Engineer: The target is a lipocalin-like domain-containing protein from Flavobacteriaceae: MKKPILFLALASMVAFTNCSKDDDDTDPIVGTWVSESSITPEGGETTTYKDIWIFEEDHTGAYTDTTNGQVNRETDFIWTKTDEGYEVDYAEEGVRNNETFTIGELLGETTLEKGGALIAMKE

The starting design is an 84-residue minibinder: SAAYEAIAREVNRALPQQADAVVARYAREHGLTIAQPDGGLSLRLEPDYEYGGYLLIASREARLERDGGVRRRRLDSTKRLSPQ

In silico complex, binder last:
């Protein structure tokens, strides 16, 4: 988050009663979705995976895939809302296959899902 | 209770495929083969005292092999439900 943007929004609050793009008109997919998982073999070391999807209002986005805090792969993507969900078209081949997500809910948290399986949680 | 049963149904519906995917990703990245994926998936919630929220812990026993050798491993996958 950029502090100058926050100051501008606060300074304009009286003049711009509906100036935020976070208003109800924003598609619920817009934002940051994070998947954090860890796996520990018996008697071994823990590996932590963190995957991040950032969906932008202009139908672009970015995906980052990390292992133990190190970025493995990343790519921009384009998204499209269809009757079946949110189609994601990744710019870089070999990073992640194109896929369709839906938005769901798990234990009161908003989820990014694929075929009914949890993919990520909204931040 | 009925509230806990509803939570369990949601978790058991949404999480097993992700747990399997994490195991598969780990095996691929380490050059291992999942020889026998018969273990049941055990799920539990624990409070995350460090960051707040909950940790969802999925435990799965899987047999992993390297270079034709057979090794039995138990793999626990943990998912944070309140990521920050």
């Amino acid at each position: 988050m950029k502090k100058p943007i926050l100051f501008l929004a606060l300074a304009s609050m009286v003049a711009f009663t509906n100036c935020s793009k976070d208003d109800d008109d924003t598609d619920p997919i817009v934002g940051t979705w994070v998947s954090e998982s860890s796996i520990t073999p018996e008697g071994g070391e823990t590996t932590t995976y963190k995957d991040i999807w950032i969906f932008e209002e202009d139908h672009t986005g970015a995906y980052t895939d990390t292992t133990n805090g190190q970025v493995n792969r990343e790519t921009d993507f384009i998204w499209t809302k269809t009757d079946e969900g949110y189609e994601v078209d990744y710019a870089e081949e070999g990073v992640r296959n194109n896929e369709t997500f839906t938005i769901g809910e798990l234990l009161g948290e908003t989820t990014l899902e694929k075929g009914g399986a949890l993919i990520a949680m909204k931040e | 209770s009925a509230a806990y049963e509803a939570i369990a149904r949601e978790v058991n519906r949404a999480l097993p495929q992700q747990a399997d995917a994490v195991v598969a990703r780990y095996a691929r990245e380490h050059g291992l083969t999942i020889a026998q994926p018969d273990g049941g998936l055990s799920l539990r919630l624990e409070p995350d005292y460090e960051y707040g929220g909950y940790l969802l812990i999925a435990s799965r026993e899987a047999r992993l092999e390297r270079d034709g050798g057979v090794r039995r491993r138990r793999l626990d996958s943990t998912k944070r439900l309140s990521p920050q």

Where do they meet?

Analyst: The binder's first helix lies across target Leu106, Leu107 and Leu118 and reaches Ile39, Tyr49, Asp51 and Asp65. Its third strand pairs with the target's backbone from Ser38 to Glu42. All structures and binding changes here are computed, and none is confirmed by measurement.

Engineer: Is binding preserved, improved or reduced following Q84N?

Analyst: Preserved, by prediction, so the starting design stays. Neither side chain holds a target contact from this terminal loop. The binder shifts and loses three hydrogen bonds elsewhere, with no evident cost.

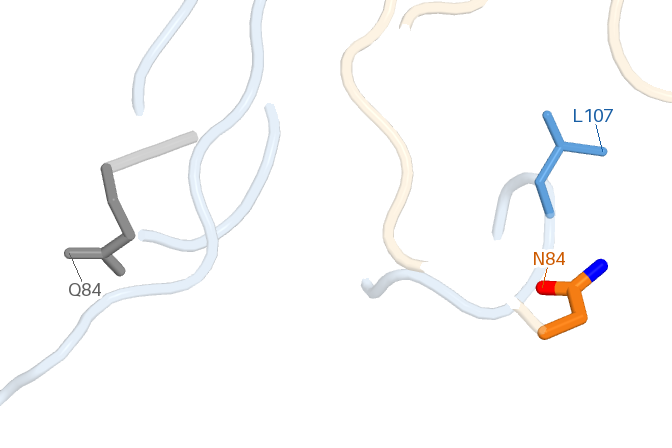
Q84N is shown with target Leu107, the old side chain in gray, the new in orange and the target in blue. Each close-up shows one of several predicted models, with close polar atoms joined by dashes; only those that persist from model to model count as bonds in the text.

Engineer: Does the R25N variant bind less or more avidly?

Analyst: Far less avidly, in the model. Arg25, on the binder's helix, packs against target Tyr49, forms salt bridges with Asp51 and Asp65, and hydrogen-bonds to Thr66's backbone. The variant cannot be placed reliably, but short, neutral asparagine presumably cannot serve that acidic pair.

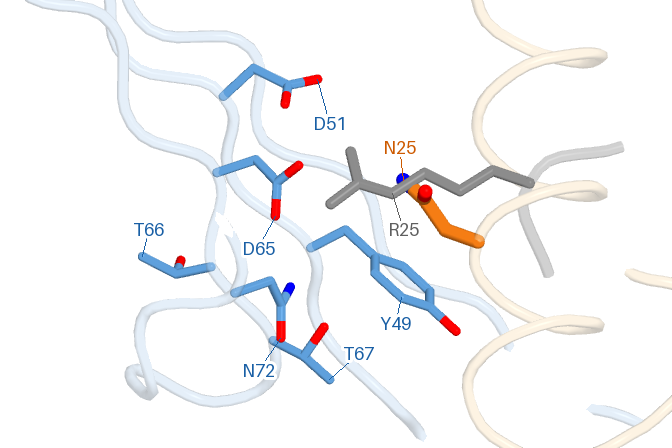
R25N is shown with target Tyr49, Asp51 and Asp65.

Engineer: How would A14M change engagement with the target?

Analyst: It weakens predicted engagement. The helix's Ala14 rests against target Leu106 and shares a backbone hydrogen bond with Leu118. Long methionine may fit poorly, though its placement is uncertain.

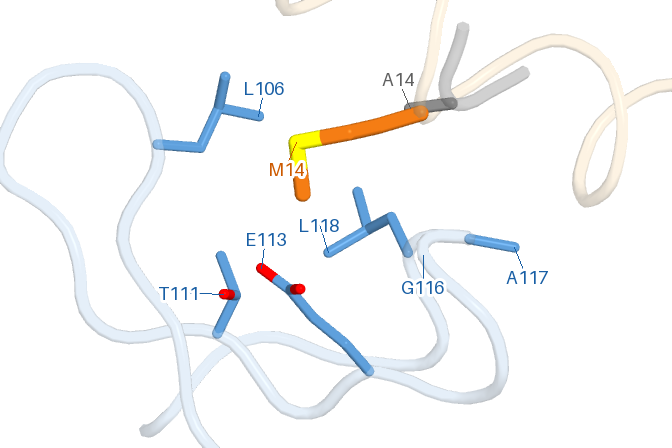
A14M is shown with target Leu106 and Leu118.

Engineer: Evaluate the effect of L15D on affinity.

Analyst: Predicted affinity decreases sharply. Leu15, on the helix, makes a hydrophobic contact with target Leu118. No dependable arrangement emerges for aspartate, whose charge is probably costly to bury there.

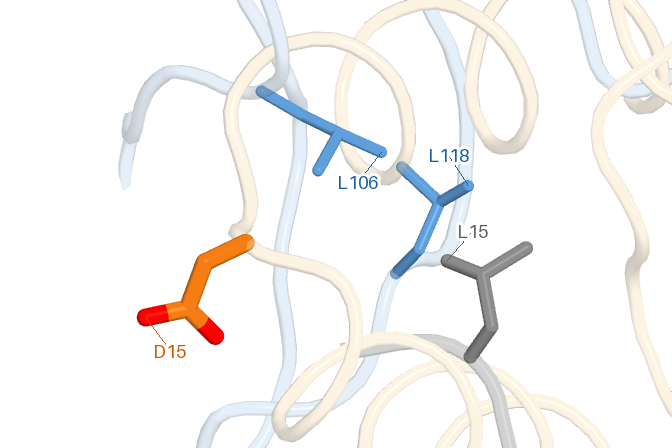
L15D is overlaid on the earlier pose, with target Leu106 and Leu118.

Engineer: How would binding shift with A14Y+S77N?

Analyst: It is predicted to weaken. Binder Ala14 sits against target Leu106, while Ser77, on the third strand, only grazes target Ser37 and Ser38. Tyrosine may be too bulky, but with two swaps and an uncertain structure, neither can be blamed alone.

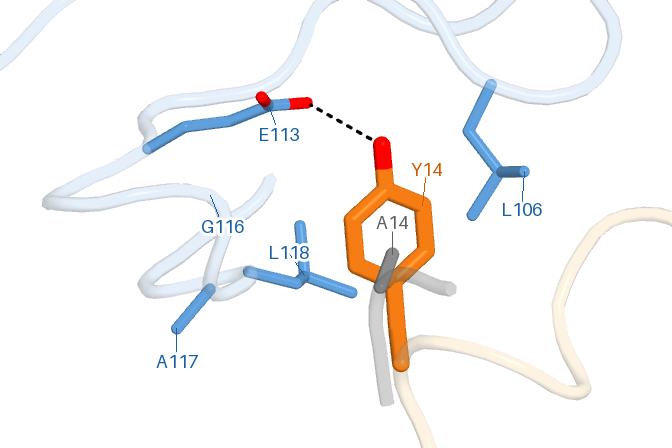
A14Y is shown with target Leu106, Glu113 and Leu118.

Engineer: Is S77I expected to enhance or reduce affinity?

Analyst: It is expected to enhance it greatly, making this the best design so far. Isoleucine only brushes target Glu36 and Ser37, and binder Tyr26 loses its backbone hydrogen bond to target Tyr49, so contacts don't explain the gain. Beta-branched residues favor strands, so isoleucine may steady the one that pairs with the target.

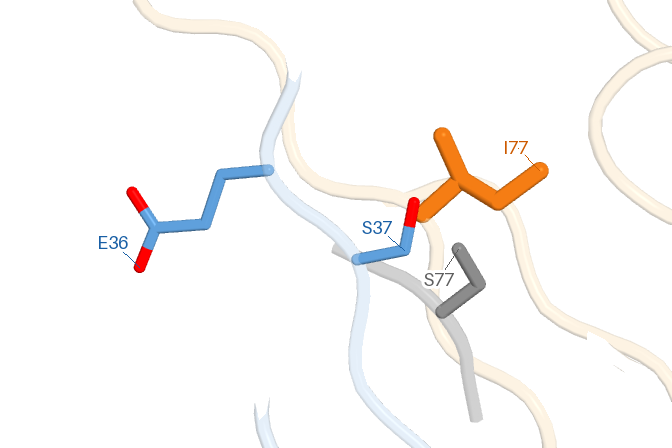
S77I is shown in the new pose, with target Glu36 and Ser37.

Engineer: With S77I carried forward, does Y26V preserve, improve or reduce binding?

Analyst: Predicted binding is greatly reduced. The helix's Tyr26 now lies against target Ile39, Thr47 and Tyr49. Valine is probably too small to span them, though the model settles on no clear arrangement.

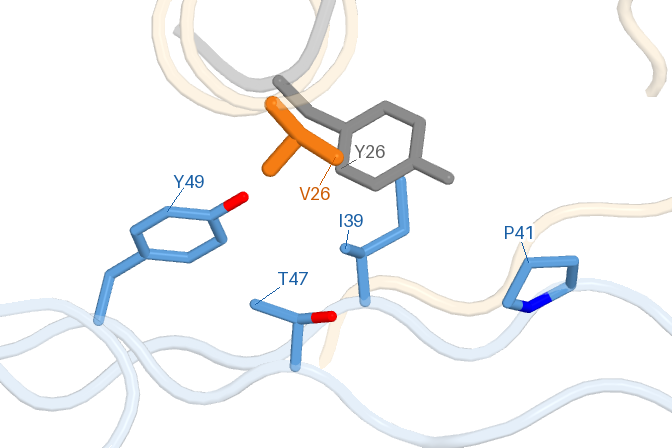
Y26V is shown with target Ile39, Thr47 and Tyr49.

Engineer: Does the L81Y variant bind less or more avidly than the best design so far?

Analyst: Less avidly, by prediction. On the third strand, Leu81 skims target Glu109, whereas tyrosine skims Leu107. The binder shifts, regaining Tyr26's backbone hydrogen bond but taking its Lys79 off target Leu118. The larger ring may force a poorer seating.

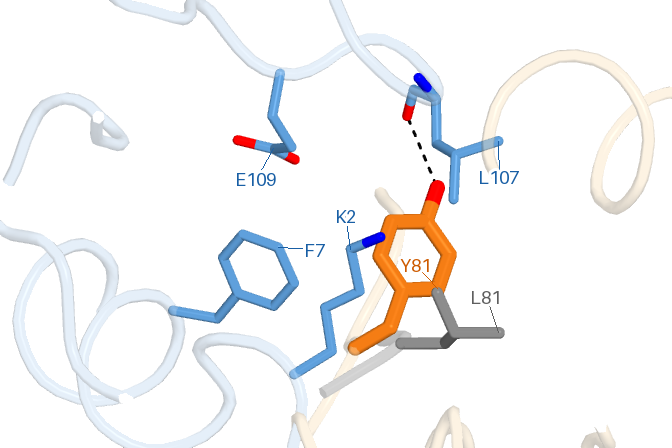
L81Y is shown with target Leu107 and Glu109.

Engineer: How would R72K change engagement?

Analyst: It leaves modelled engagement about unchanged and is not kept. The third strand's Arg72 lightly touches target Pro41 and Glu42. Lysine keeps the charge and adds a backbone hydrogen bond with Glu42, without apparent benefit.

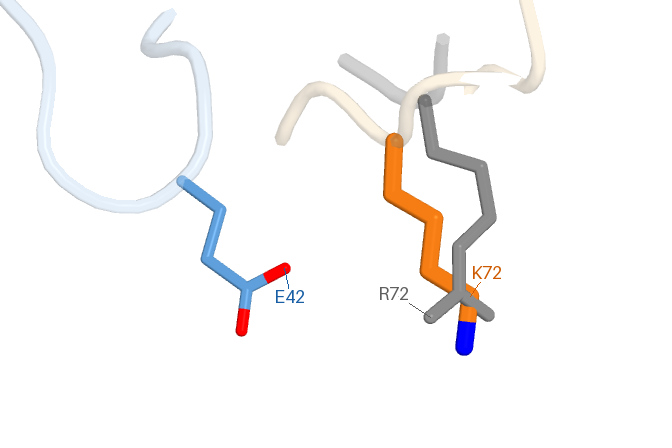
R72K is shown with target Glu42.

Engineer: Evaluate the effect of R25M.

Analyst: Computed affinity decreases steeply. Methionine retains the packing against target Tyr49 but loses both salt bridges and the hydrogen bond to Thr66. That suggests arginine's charged tip supplies something packing alone cannot.

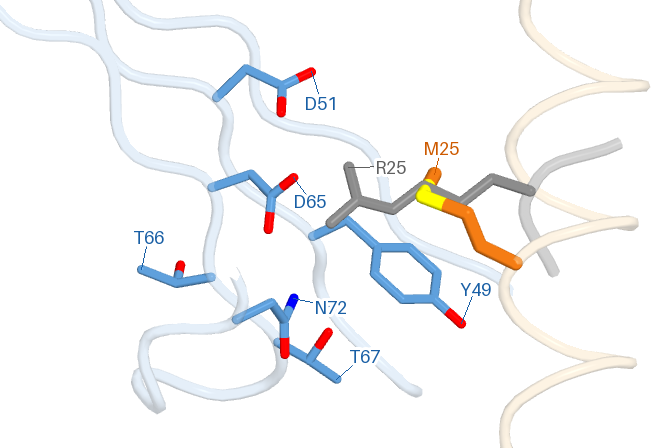
R25M is shown with target Tyr49, Asp51, Asp65 and Thr66.

Engineer: How would binding shift if the binder took on Q17P?

Analyst: No real shift is predicted, and Gln17 stays. Both residues sit against target Ala117. Proline usually strains a helix, but here the contact survives, and glutamine's amide seems dispensable.

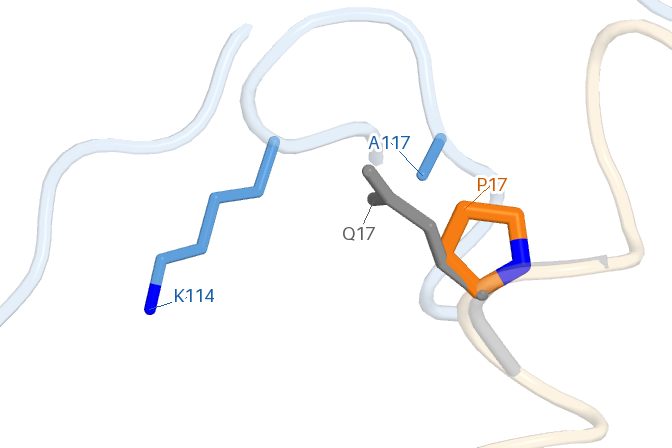
Q17P is shown with target Lys114 and Ala117.

Engineer: Is Y26L+R80L expected to enhance or reduce affinity?

Analyst: It is expected to reduce it greatly, and the complex is left uncertain. The helix loses its ring against target Ile39, Thr47 and Tyr49, whereas the third strand's Arg80 only grazes target Glu36 and Met121 beforehand. Given Y26V, the ring is the likelier cause, though this pair doesn't isolate it.

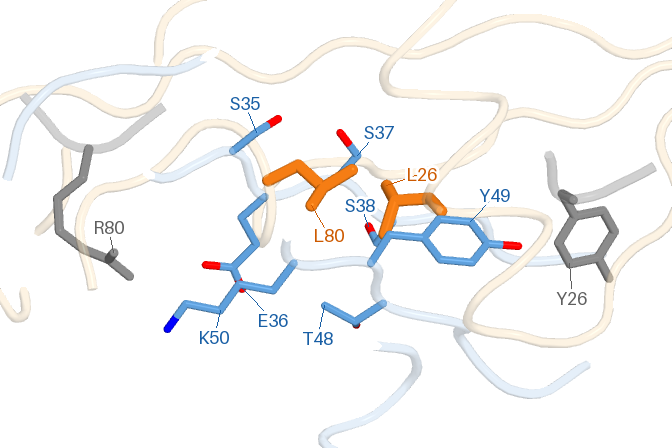
Y26L+R80L is overlaid on the earlier pose, with target Glu36 and Tyr49.

Engineer: Is binding preserved, improved or reduced following R25L?

Analyst: Greatly reduced, in the model. Leucine still meets target Tyr49 but cannot pair with the aspartates. The binder moves, bringing its Val11 and Leu81 onto target Leu106 while its Ala14, Leu15 and Gln17 lose contacts with target Leu118 and Ala117. As with asparagine and methionine, the missing charge is the likely cause.

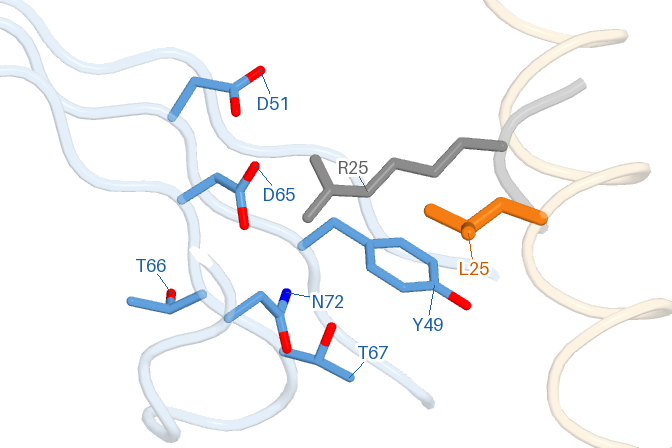
R25L is shown with target Tyr49, Asp51 and Asp65.

Engineer: Does the Y26R variant bind less or more avidly?

Analyst: Far less avidly, by prediction, with no trustworthy placement. Arginine has length, but a flexible, charged chain probably substitutes poorly for a flat ring against target Ile39, Thr47 and Tyr49.

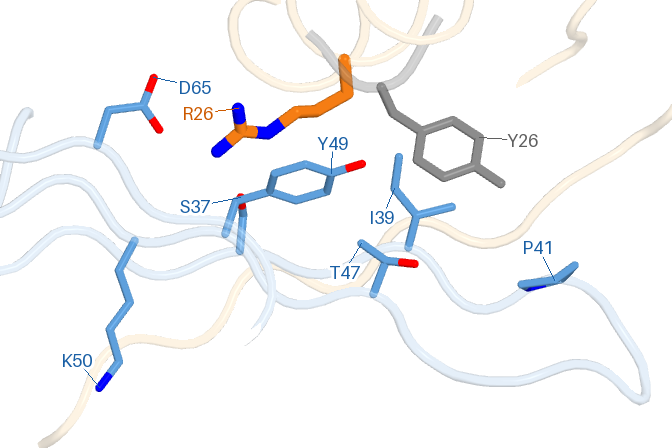
Y26R is shown with target Ile39, Thr47 and Tyr49.

Engineer: How would R73Y change engagement?

Analyst: It strengthens predicted engagement, giving the best design so far. From the third strand, both residues lie against target Ile39, Thr40 and Pro41, but a ring plausibly suits that uncharged stretch better. Binder Arg71 and Arg72 gain hydrogen bonds to the backbone of target Glu42. Binder Arg25 also nears the target's own Arg73, a repulsion that seems tolerated.

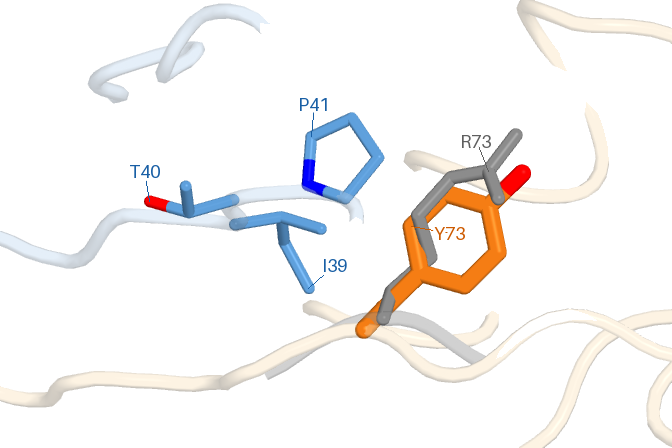
R73Y is shown with target Ile39, Thr40 and Pro41.

Engineer: With S77I and R73Y in place, evaluate A14I+K79L.

Analyst: Predicted affinity increases, and both swaps are kept. Ile14 retains alanine's backbone hydrogen bond with target Leu118 and adds packing against Leu106, Glu113, Ala117 and Leu118. On the third strand, Leu79 keeps lysine's contact with target Met121 but leaves Leu118. Binder Gln18 gains a hydrogen bond to the backbone of target Ile119. Compact isoleucine may fit where methionine does not, but neither swap is tested alone.

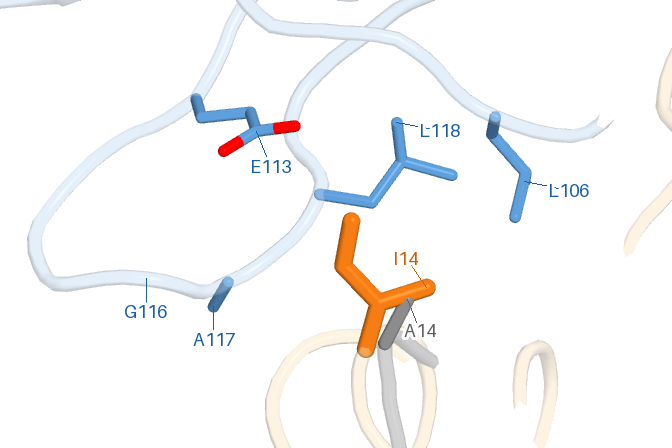
A14I is shown in the new pose, with target Leu106, Glu113, Ala117 and Leu118.

Engineer: Which design is best overall?

Analyst: The one carrying A14I+R73Y+S77I+K79L, predicted to bind far better than the start: SAAYEAIAREVNRILPQQADAVVARYAREHGLTIAQPDGGLSLRLEPDYEYGGYLLIASREARLERDGGVRRYRLDITLRLSPQ

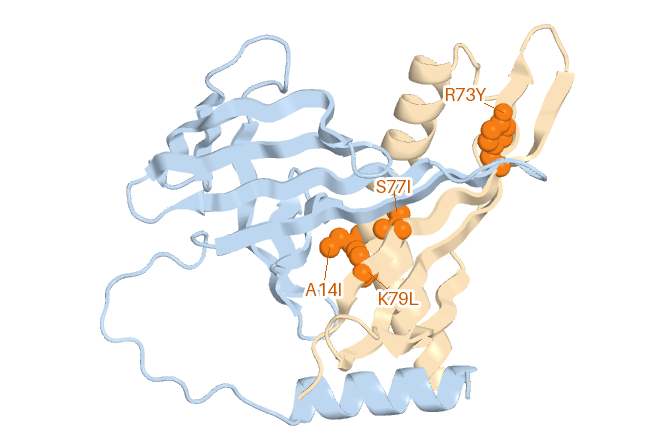
The final complex is shown with the target pale blue, the binder pale orange and the changed side chains as orange spheres.

Engineer: What does this target want from a binder?

Analyst: The predictions favor a helix laid across the target's strands, with a binder strand paired alongside. On the helix, they favor Arg25 for target Asp51 and Asp65, aromatic Tyr26 for Ile39, Thr47 and Tyr49, and hydrophobic Leu15 for Leu118. On the strand, they favor tyrosine at 73 against target Ile39 to Pro41, and isoleucine at 77, perhaps for strand shape. Branched, hydrophobic Ile14 and Leu79 are favored as a pair.

They disfavor neutral replacements at binder position 25, losing the ring at 26, aspartate at 15, tyrosine at 81, and methionine or possibly tyrosine at 14. The swaps tried at 17, 72 and 84 make little predicted difference.